A nanobody against an avian beta-galactoside-binding lectin

The surface that this nanobody covered on the bird lectin was made of beta strands and the loops beside them. The strands supplied histidine, asparagine and basic side chains, while the loops carried a tryptophan and several acidic residues. All structures and binding outcomes described here were predicted by computation, and none was measured in an assay.

The target sequence was: MSCQGPVCTNLGLKPGQRLTVKGIIAPNAKSFVMNLGKDSTHLGLHFNPRFDAHGDVNLIVCNSKKMEEWGTEQRETVFPFQKGAPIEITFSINPSDLTVHLPGHQFSFPNRLGLSVFDYFDTHGDFTLRSVSWE

The starting binder was: QVQLQESGGGLVQAGGSLRLSCAASRSTSYFYSINWYRQPPGMQRELVATISSGGTTNYADSVKGRFTISRDRARNTVYLQMNSLKPEDTGVYYCNAEPDYYSDSDDNGYWGQGTQVTVSS

Here is the predicted structure of the unmutated complex.
């Protein structure tokens, strides 16, 4: 298991475990991304809060990627993010889905790829990573 | 390599219609989004319409209700149906395909060469 900057590999996350990500949203943020999966071409969850990007305003877009191809979007309208603010996001691994825990809100995303282990995490965009922890 | 080829531009009278096509050399599911931009004479390039990998569409306010973006997955092609055309719709229309989730900023992803649309009054 190793993390180098915004990328963590060999995490070994299984059902019953969770990943907690802490950091700071940029003061001029347009969007940021957190990905969790097998590797960069097999994402069980692409998690993309959009303040103002791709024609979306204050909307969370989630998707999956399998063999470099994107799946069907899931869009969440509750948007508990503030530009320039610190944030803690927790991803719980369940047998058939993932639960995304946000301040005052949570939602589920189906495990479309059928992953039994989540080894890969990365973050991109208008987010400064402070810590990644798992249990 | 990804290649994008636009077609369907031309000269049309105000009130008329055109359908633009963007043929991609790869599956449209490879791209996070496929977009139409236009560049009016002497102005900056502007986003007109977008279609996401999941099929969600968004439009610039100036074209809502008149333009429709759609795709044909079997032909790896995205269309822009432009109805009720106005002289201010004149410009070079570009297809843009982004394989990545990073912003709609300039020069991201793959670009076609453009197709001219001229709307006469």
């Amino acid at each position: 298991m190793s993390c180098q900057g915004p990328v963590c590999t060999n995490l070994g996350l299984k059902p019953g475990q969770r990943l907690t990500v802490k950091g700071i949203i940029a003061p001029n943020a347009k969007s940021f991304v957190m990905n969790l999966g097998k590797d960069s071409t097999h994402l069980g969850l692409h998690f993309n809060p959009r303040f103002d990007a791709h024609g979306d305003v204050n909307l969370i877009v989630c998707n999956s990627k399998k063999m470099e191809e994107w799946g069907t979007e899931q869009r969440e309208t509750v948007f508990p993010f503030q530009k320039g603010a610190p944030i803690e996001i927790t991803f719980s691994i369940n047998p058939s889905d993932l639960t995304v825990h946000l301040p005052g809100h949570q939602f589920s995303f189906p495990n479309r790829l059928g992953l039994s282990v989540f080894d890969y995490f990365d973050t991109h965009g208008d987010f400064t990573l402070r810590s990644v922890s798992w249990e | 390599q990804v290649q994008l080829q636009e077609s369907g531009g031309g000269l049309v009278q105000a009130g008329g219609s055109l359908r633009l096509s963007c043929a991609a050399s790869r599956s449209t599911s490879y791209f996070y989004s496929i977009n139409w931009y236009r560049q009016p004479p002497g102005m900056q390039r502007e986003l007109v319409a977008t279609i996401s990998s999941g099929g969600t569409t968004n439009y610039a306010d100036s074209v809502k209700g008149r333009f429709t973006i759609s795709r044909d997955r079997a032909r790896n092609t995205v269309y822009l149906q432009m109805n009720s055309l106005k002289p201010e719709d004149t410009g070079v229309y570009y297809c843009n395909a982004e394989p990545d989730y990073y912003s709609d900023s300039d020069d991201n992803g793959y670009w076609g060469q453009g197709t001219q649309v001229t709307v006469s009054s």

Residues are numbered sequentially along each chain, not by an antibody scheme. Each trial altered the best design so far, called the reference, and its changes were carried forward only where stated.

The first trial changed Tyr102 to His and Ser103 to Asp, both in the binder's CDR3, and was predicted to be roughly neutral for binding. His102 still lay against the target's His124 but lacked the tyrosine's hydrogen bond to it. Asp103 gave up a marginal contact with target His54, which binder Tyr101 now leaned on. The lost interactions were apparently minor or compensated.

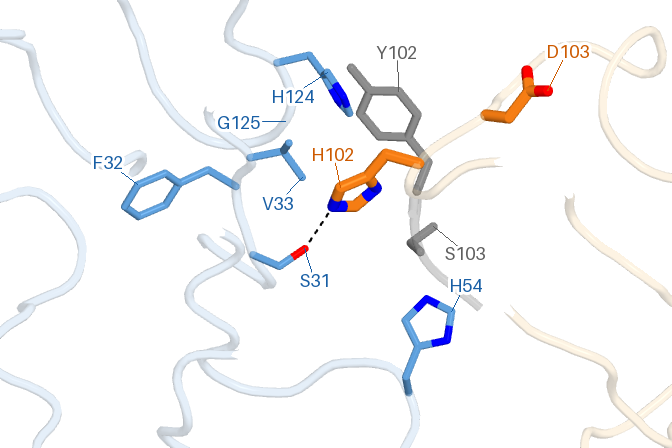
Tyr102 to His and Ser103 to Asp near target Val33, His54 and His124, with old side chains gray, new ones orange and target residues blue. Throughout, dashed lines are the polar contacts of just the one model drawn; the text counts only contacts that most of the models share.

With Tyr32 to Trp in CDR1 and Tyr102 to Trp, the binder held the target less firmly in the prediction. Tyr32 had rested against target His46, His54 and Trp70 while hydrogen bonding to His46, Asn48 and Arg50. Tryptophan is larger and has no hydroxyl, so it may have suited this polar pocket poorly, but the variant gave no reliable structure to show which change mattered.

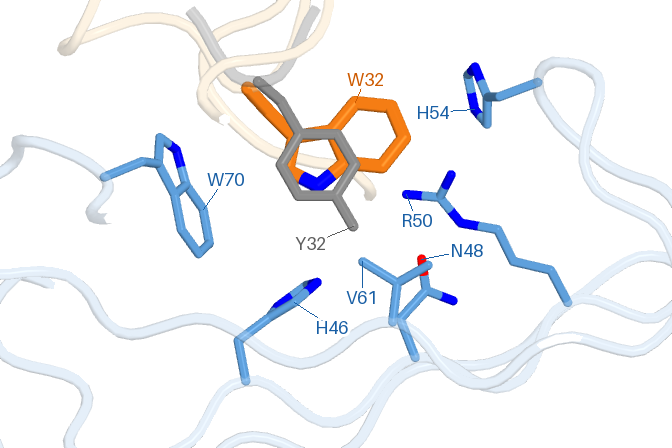
Tyr32 to Trp among target His46, Asn48, Arg50 and Trp70.

Where Tyr32 to Asn, Pro99 to Met and Asp104 to Ser were made together, predicted affinity fell sharply. The model could not place this binder with confidence. Asparagine probably lacked the reach and flat face of Tyr32. In CDR3, Pro99 had made a backbone hydrogen bond to target Trp70, whereas Asp104 had no lasting contact to lose.

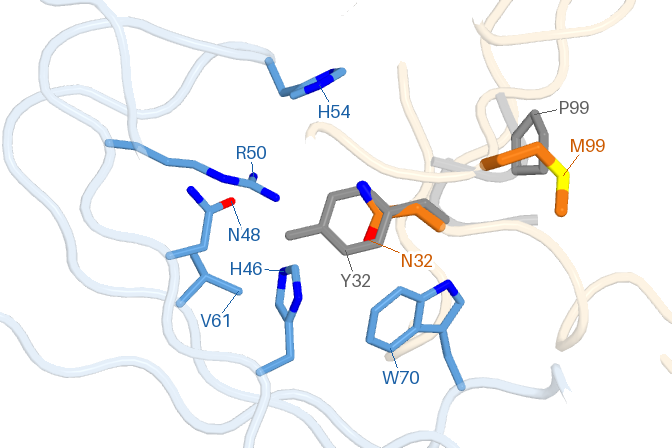
Tyr32 to Asn and Pro99 to Met near target His46, Arg50 and Trp70.

The variant with Ser29 to Gln in CDR1 and Thr56 to His in CDR2 was expected to bind more tightly than the reference. Gln29 kept the packing on target Glu69 and the backbone pairing with Trp70, and added a hydrogen bond to the Trp70 backbone. His56 lost the threonine's hydrogen bonds to target Glu73 and Arg75 but stayed against Arg75, whose flat guanidinium group can stack with a ring. Either change could have supplied the gain, and both entered the reference.

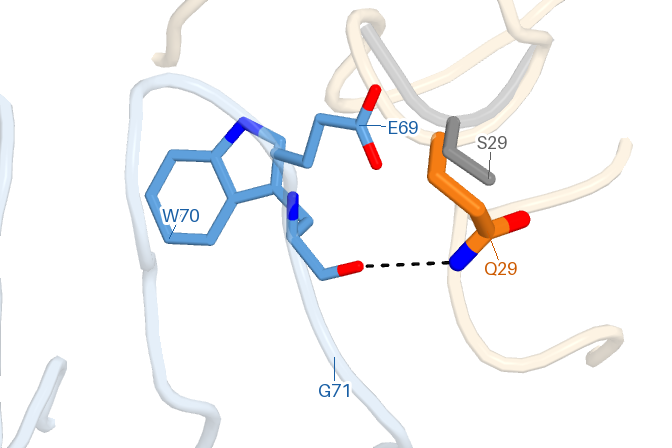
Ser29 to Gln beside target Glu69, Trp70 and Gly71.

In this binder, Gln29 to Lys with Asn58 to Leu in CDR2 reduced predicted binding. Lys29 remained against target Glu69 but formed no salt bridge, and the hydrogen bonds to the Trp70 backbone disappeared. Leu58 still covered target Gly55, but its hydrocarbon side chain could not replace the asparagine's bond to the His54 backbone. Both positions thus kept packing while losing polar contacts, a plausible cause of the decline.

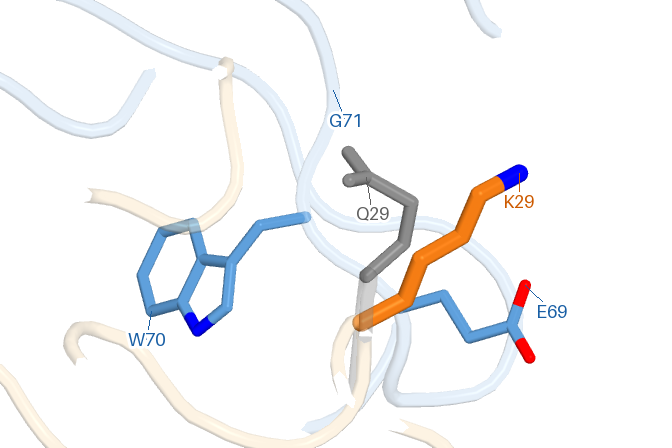
Gln29 to Lys beside target Glu69, Trp70 and Gly71.

Applied together, Arg26 to His, His56 to Asp and Asn58 to Tyr were predicted to be strongly detrimental. No dependable complex emerged. Arg26 had only grazed target Glu68, so the CDR2 changes seemed likelier causes. Asp56 would have brought negative charge near target Glu73 as well as Arg75, and Tyr58 considerable bulk against Gly55.

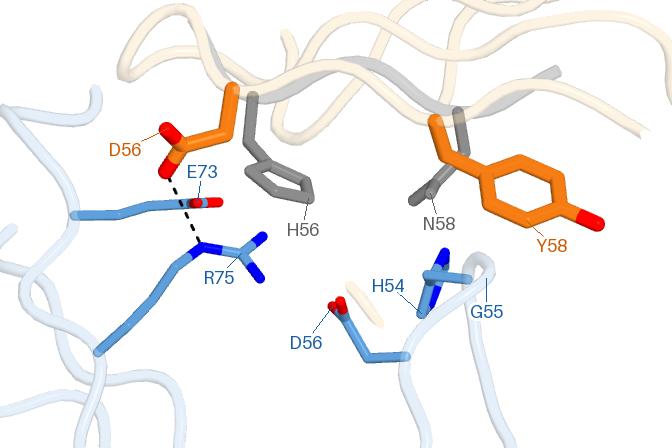
His56 to Asp and Asn58 to Tyr near target Gly55, Asp56, Glu73 and Arg75.

For predicted binding, the combination of Tyr32 to Arg, Gly54 to Lys and Pro99 to Asp was highly unfavorable. The binding mode was left uncertain. Arg32 would have faced the like charge of target Arg50, and Lys54 would have needed room where the CDR2 glycine skirted target Gly71, Thr72 and Glu73. Asp99 added an acid near the target's acidic loop.

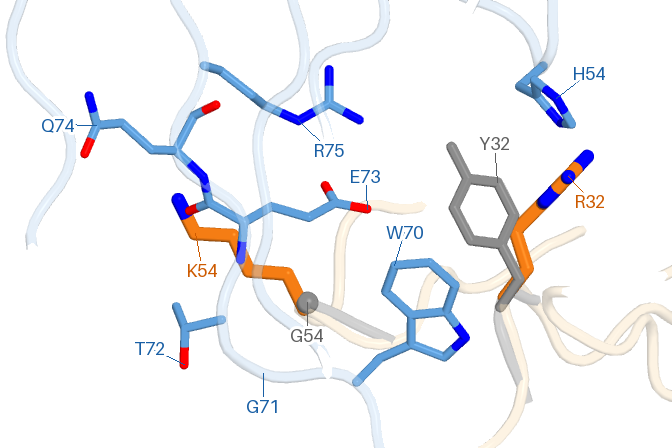
Tyr32 to Arg and Gly54 to Lys, overlaid on the reference pose, near target His54, Trp70, Thr72 and Glu73.

With Tyr32 to Phe, Gly54 to Ala and Tyr102 to Arg, the modelled binder gripped the target less firmly. Phe32 preserved the aromatic packing but, lacking a hydroxyl, lost the hydrogen bonds to target His46, Asn48 and Arg50. Ala54 settled against target Thr72 and Glu73, while neighboring binder Ser53 lost its bond to target Asn63. Arg102 left target His124 altogether. The result suggested a role for the Tyr32 hydroxyl without isolating it.

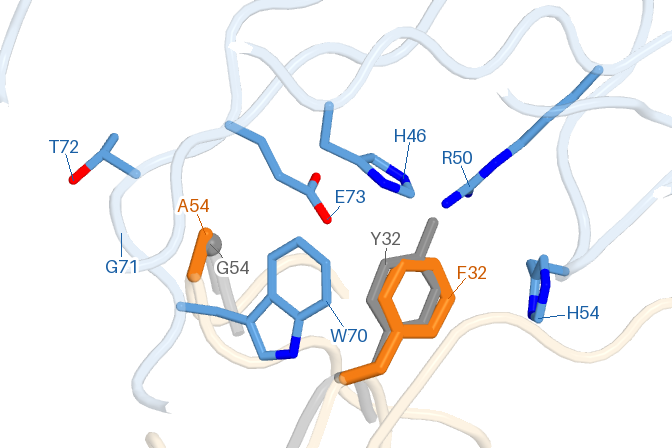
Tyr32 to Phe and Gly54 to Ala near target His46, Arg50, Trp70 and Thr72.

Where Tyr30 to Glu and Ser53 to Val were introduced, computed affinity slipped. Tyr30 in CDR1 had lain on target Glu68, and the glutamate kept that contact but set its charge beside both Glu68 and Glu69. Val53 still met target Trp70 but could not make the serine's hydrogen bond to Asn63. Repulsion and the missing bond may both have contributed.

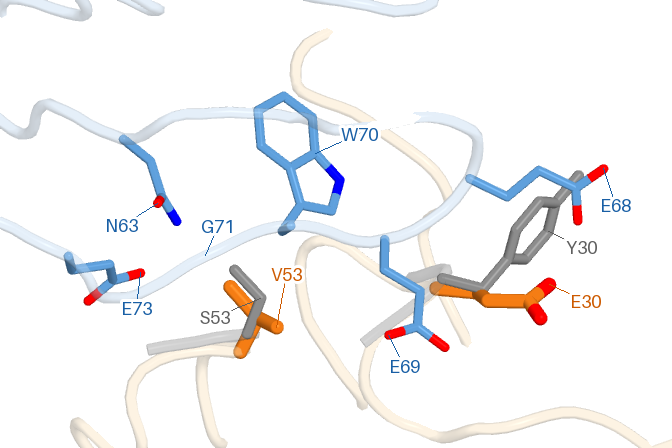
Tyr30 to Glu and Ser53 to Val near target Asn63, Glu68, Glu69 and Trp70.

The variant carrying Gly54 to Leu and Asp100 to Trp was expected to bind far less tightly than the reference. Asp100 in CDR3 had formed a salt bridge with target Lys65, which tryptophan could not make, and Leu54 may have crowded the loop around target Thr72. Both explanations remained tentative because the variant found no convincing position on the target.

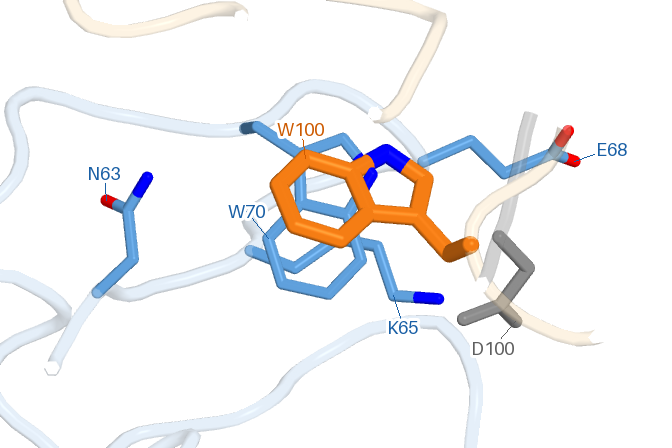
Asp100 to Trp, overlaid on the reference pose, near target Lys65, Glu68 and Trp70.

Gln29 to Leu with Ser53 to Arg greatly reduced this binder's predicted binding. Again the structure was unreliable. Leucine offered no polar group to the target's Trp70 backbone, and arginine was probably too long for the place where Ser53 fitted against target Asn63 and Trp70.

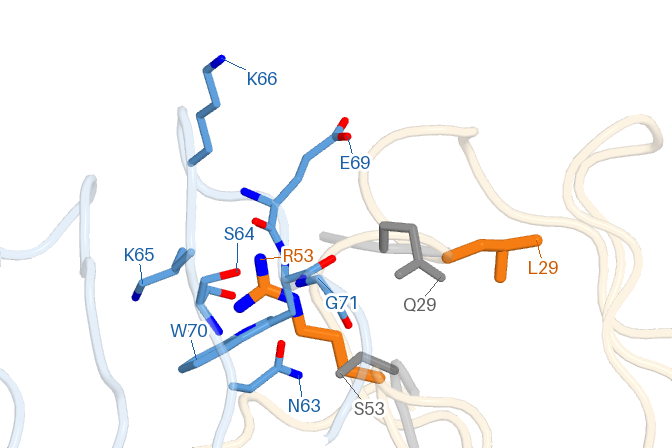
Gln29 to Leu and Ser53 to Arg, overlaid on the reference pose, near target Asn63, Glu69 and Trp70.

Applied to the reference, Pro99 to Lys and Tyr102 to Ile were predicted to be beneficial. Lys99 retained the backbone hydrogen bond to target Trp70 and added a salt bridge with Glu68, answering the charge of the acidic loop. Ile102 rested on target His124 as the tyrosine had, so a ring was not required for that contact. The salt bridge was the visible gain, though the changes were not separated, and both were carried forward.

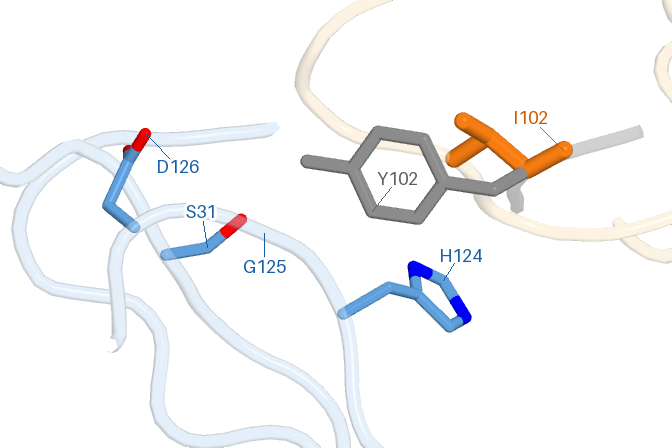
Tyr102 to Ile near target Ser31, His124 and Gly125.

For binding to the target, Tyr32 to Trp with Ser33 to Thr was computed to be severely detrimental. Ser33 had only brushed target His54. As in the earlier trial with Trp32, no trustworthy complex formed, which strengthened the inference that the pocket at target His46, Asn48 and Arg50 accommodated the larger ring poorly.

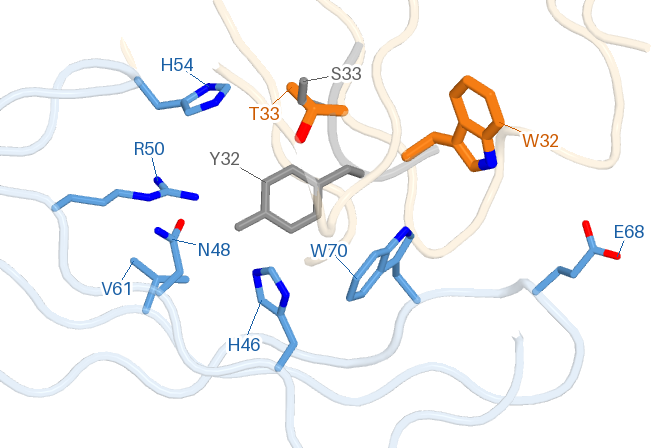
Tyr32 to Trp and Ser33 to Thr, overlaid on the reference pose, near target His46, Asn48, Arg50 and His54.

With Gln29 to Ser, Glu98 to Asp and Tyr101 to Asn, the binder was predicted to hold the target much more firmly. Tyr101 had spread over target Ser31, Val33, Asn48 and His54, with hydrogen bonds to Ser31 and, through the backbone, His124. The smaller Asn101 instead hydrogen bonded to target His46, Asn48 and His54, taking over the His46 bond from binder Tyr32. An amide both donates and accepts hydrogen bonds, which probably suited this polar cluster.

Asp98, like the glutamate, scarcely reached target His54. The restored Ser29 kept the backbone pairing with target Trp70, so the glutamine's extra bond seemed dispensable. Binder Ser27 and Asn58 also gained hydrogen bonds to target Glu69 and Asp56, respectively. Although no single change could be credited, all three passed into the reference.

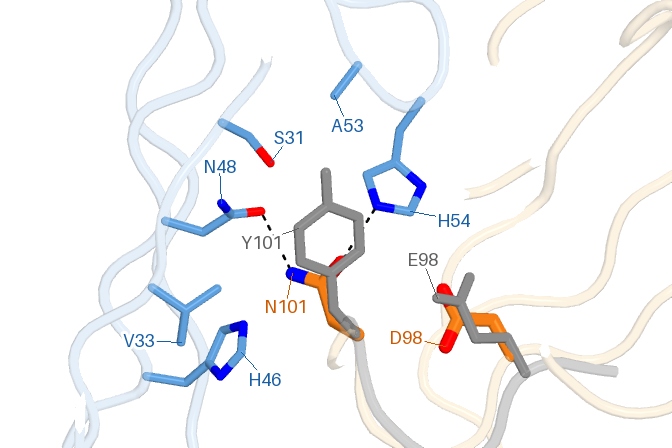
Glu98 to Asp and Tyr101 to Asn near target Val33, His46, Asn48 and His54.

Where Ser52 to Asp and Asn58 to Leu were combined in CDR2, predicted affinity dropped steeply. Ser52 had hydrogen bonded to target Glu73, and aspartate replaced that bond with a like charge. Leu58 stayed on target Gly55 but lost the bonds to Asp56 and the His54 backbone. Binder His56 also lost a hydrogen bond it had by then formed with target Arg75, suggesting a wider loosening of CDR2.

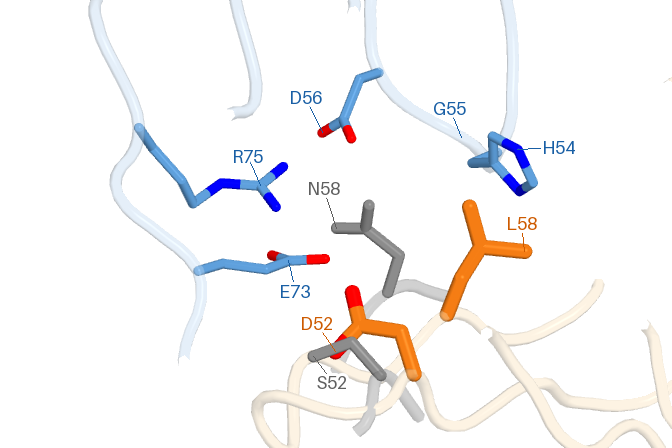
Ser52 to Asp and Asn58 to Leu near target His54, Asp56, Glu73 and Arg75.

The variant with His56 to Gln and Asp100 to Ile was expected to bind much more weakly than the reference. Gln56 lay against target Arg75 without hydrogen bonding to it, and Ile100 gave up the salt bridge to Lys65. Binder Ser27 and Asn101 lost their bonds to target Glu69 and Asn48, respectively. These losses apparently outweighed the return of Tyr32's bond to target His46 and relief of a like-charge contact between binder Lys99 and target Lys65.

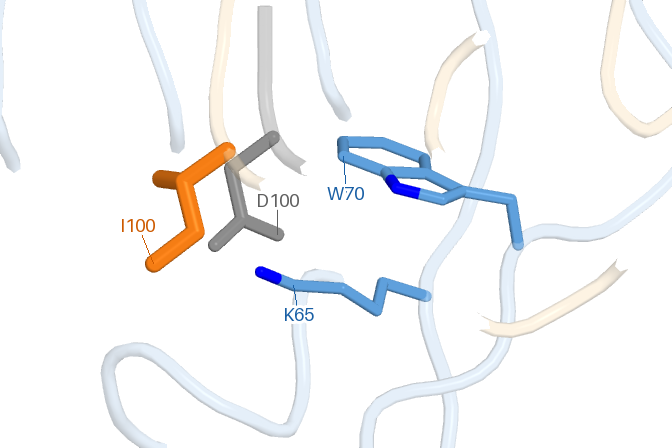
Asp100 to Ile beside target Lys65 and Trp70.

The best design overall came from the trial that introduced Asn101. It differed from the start by Thr56 to His, Glu98 to Asp, Pro99 to Lys, Tyr101 to Asn and Tyr102 to Ile, and was predicted to bind far better, with a confidently modelled interface.

Its sequence was: QVQLQESGGGLVQAGGSLRLSCAASRSTSYFYSINWYRQPPGMQRELVATISSGGHTNYADSVKGRFTISRDRARNTVYLQMNSLKPEDTGVYYCNADKDNISDSDDNGYWGQGTQVTVSS

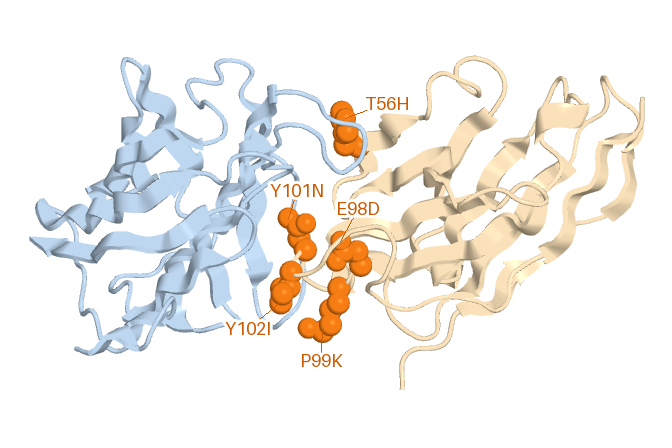
The final complex, with the target pale blue, the binder pale orange and side chains that differ from the start as orange spheres.

On this target, the predictions favored polar side chains of fitting size around an aromatic contact. At the center, binder Tyr32 lay on target His46, His54 and Trp70 and bonded to Arg50, while Asn101 engaged His46, Asn48 and His54. Target Trp70 was also held by backbone hydrogen bonds from binder positions 29 and 99. Lysine was acceptable at 99, although its salt bridge to Glu68 did not persist in the final model. In CDR2, the favored residues were small hydroxyl-bearing Ser52 and Ser53 for target Glu73 and Asn63, His56 for Arg75, and Asn58 for the His54 to Asp56 loop. Binder Asp100 supplied an acid for target Lys65, Tyr30 an uncharged ring for Glu68, and Ile102 a nonpolar surface for His124.

The predictions disfavored variants that replaced Tyr32, enlarged Gly54, put acids at binder positions 30 or 52 beside the target's glutamates, or traded the polar groups at 53, 58 and 100 for hydrophobic ones. Because every trial combined changes, these preferences remained inferences about the individual positions.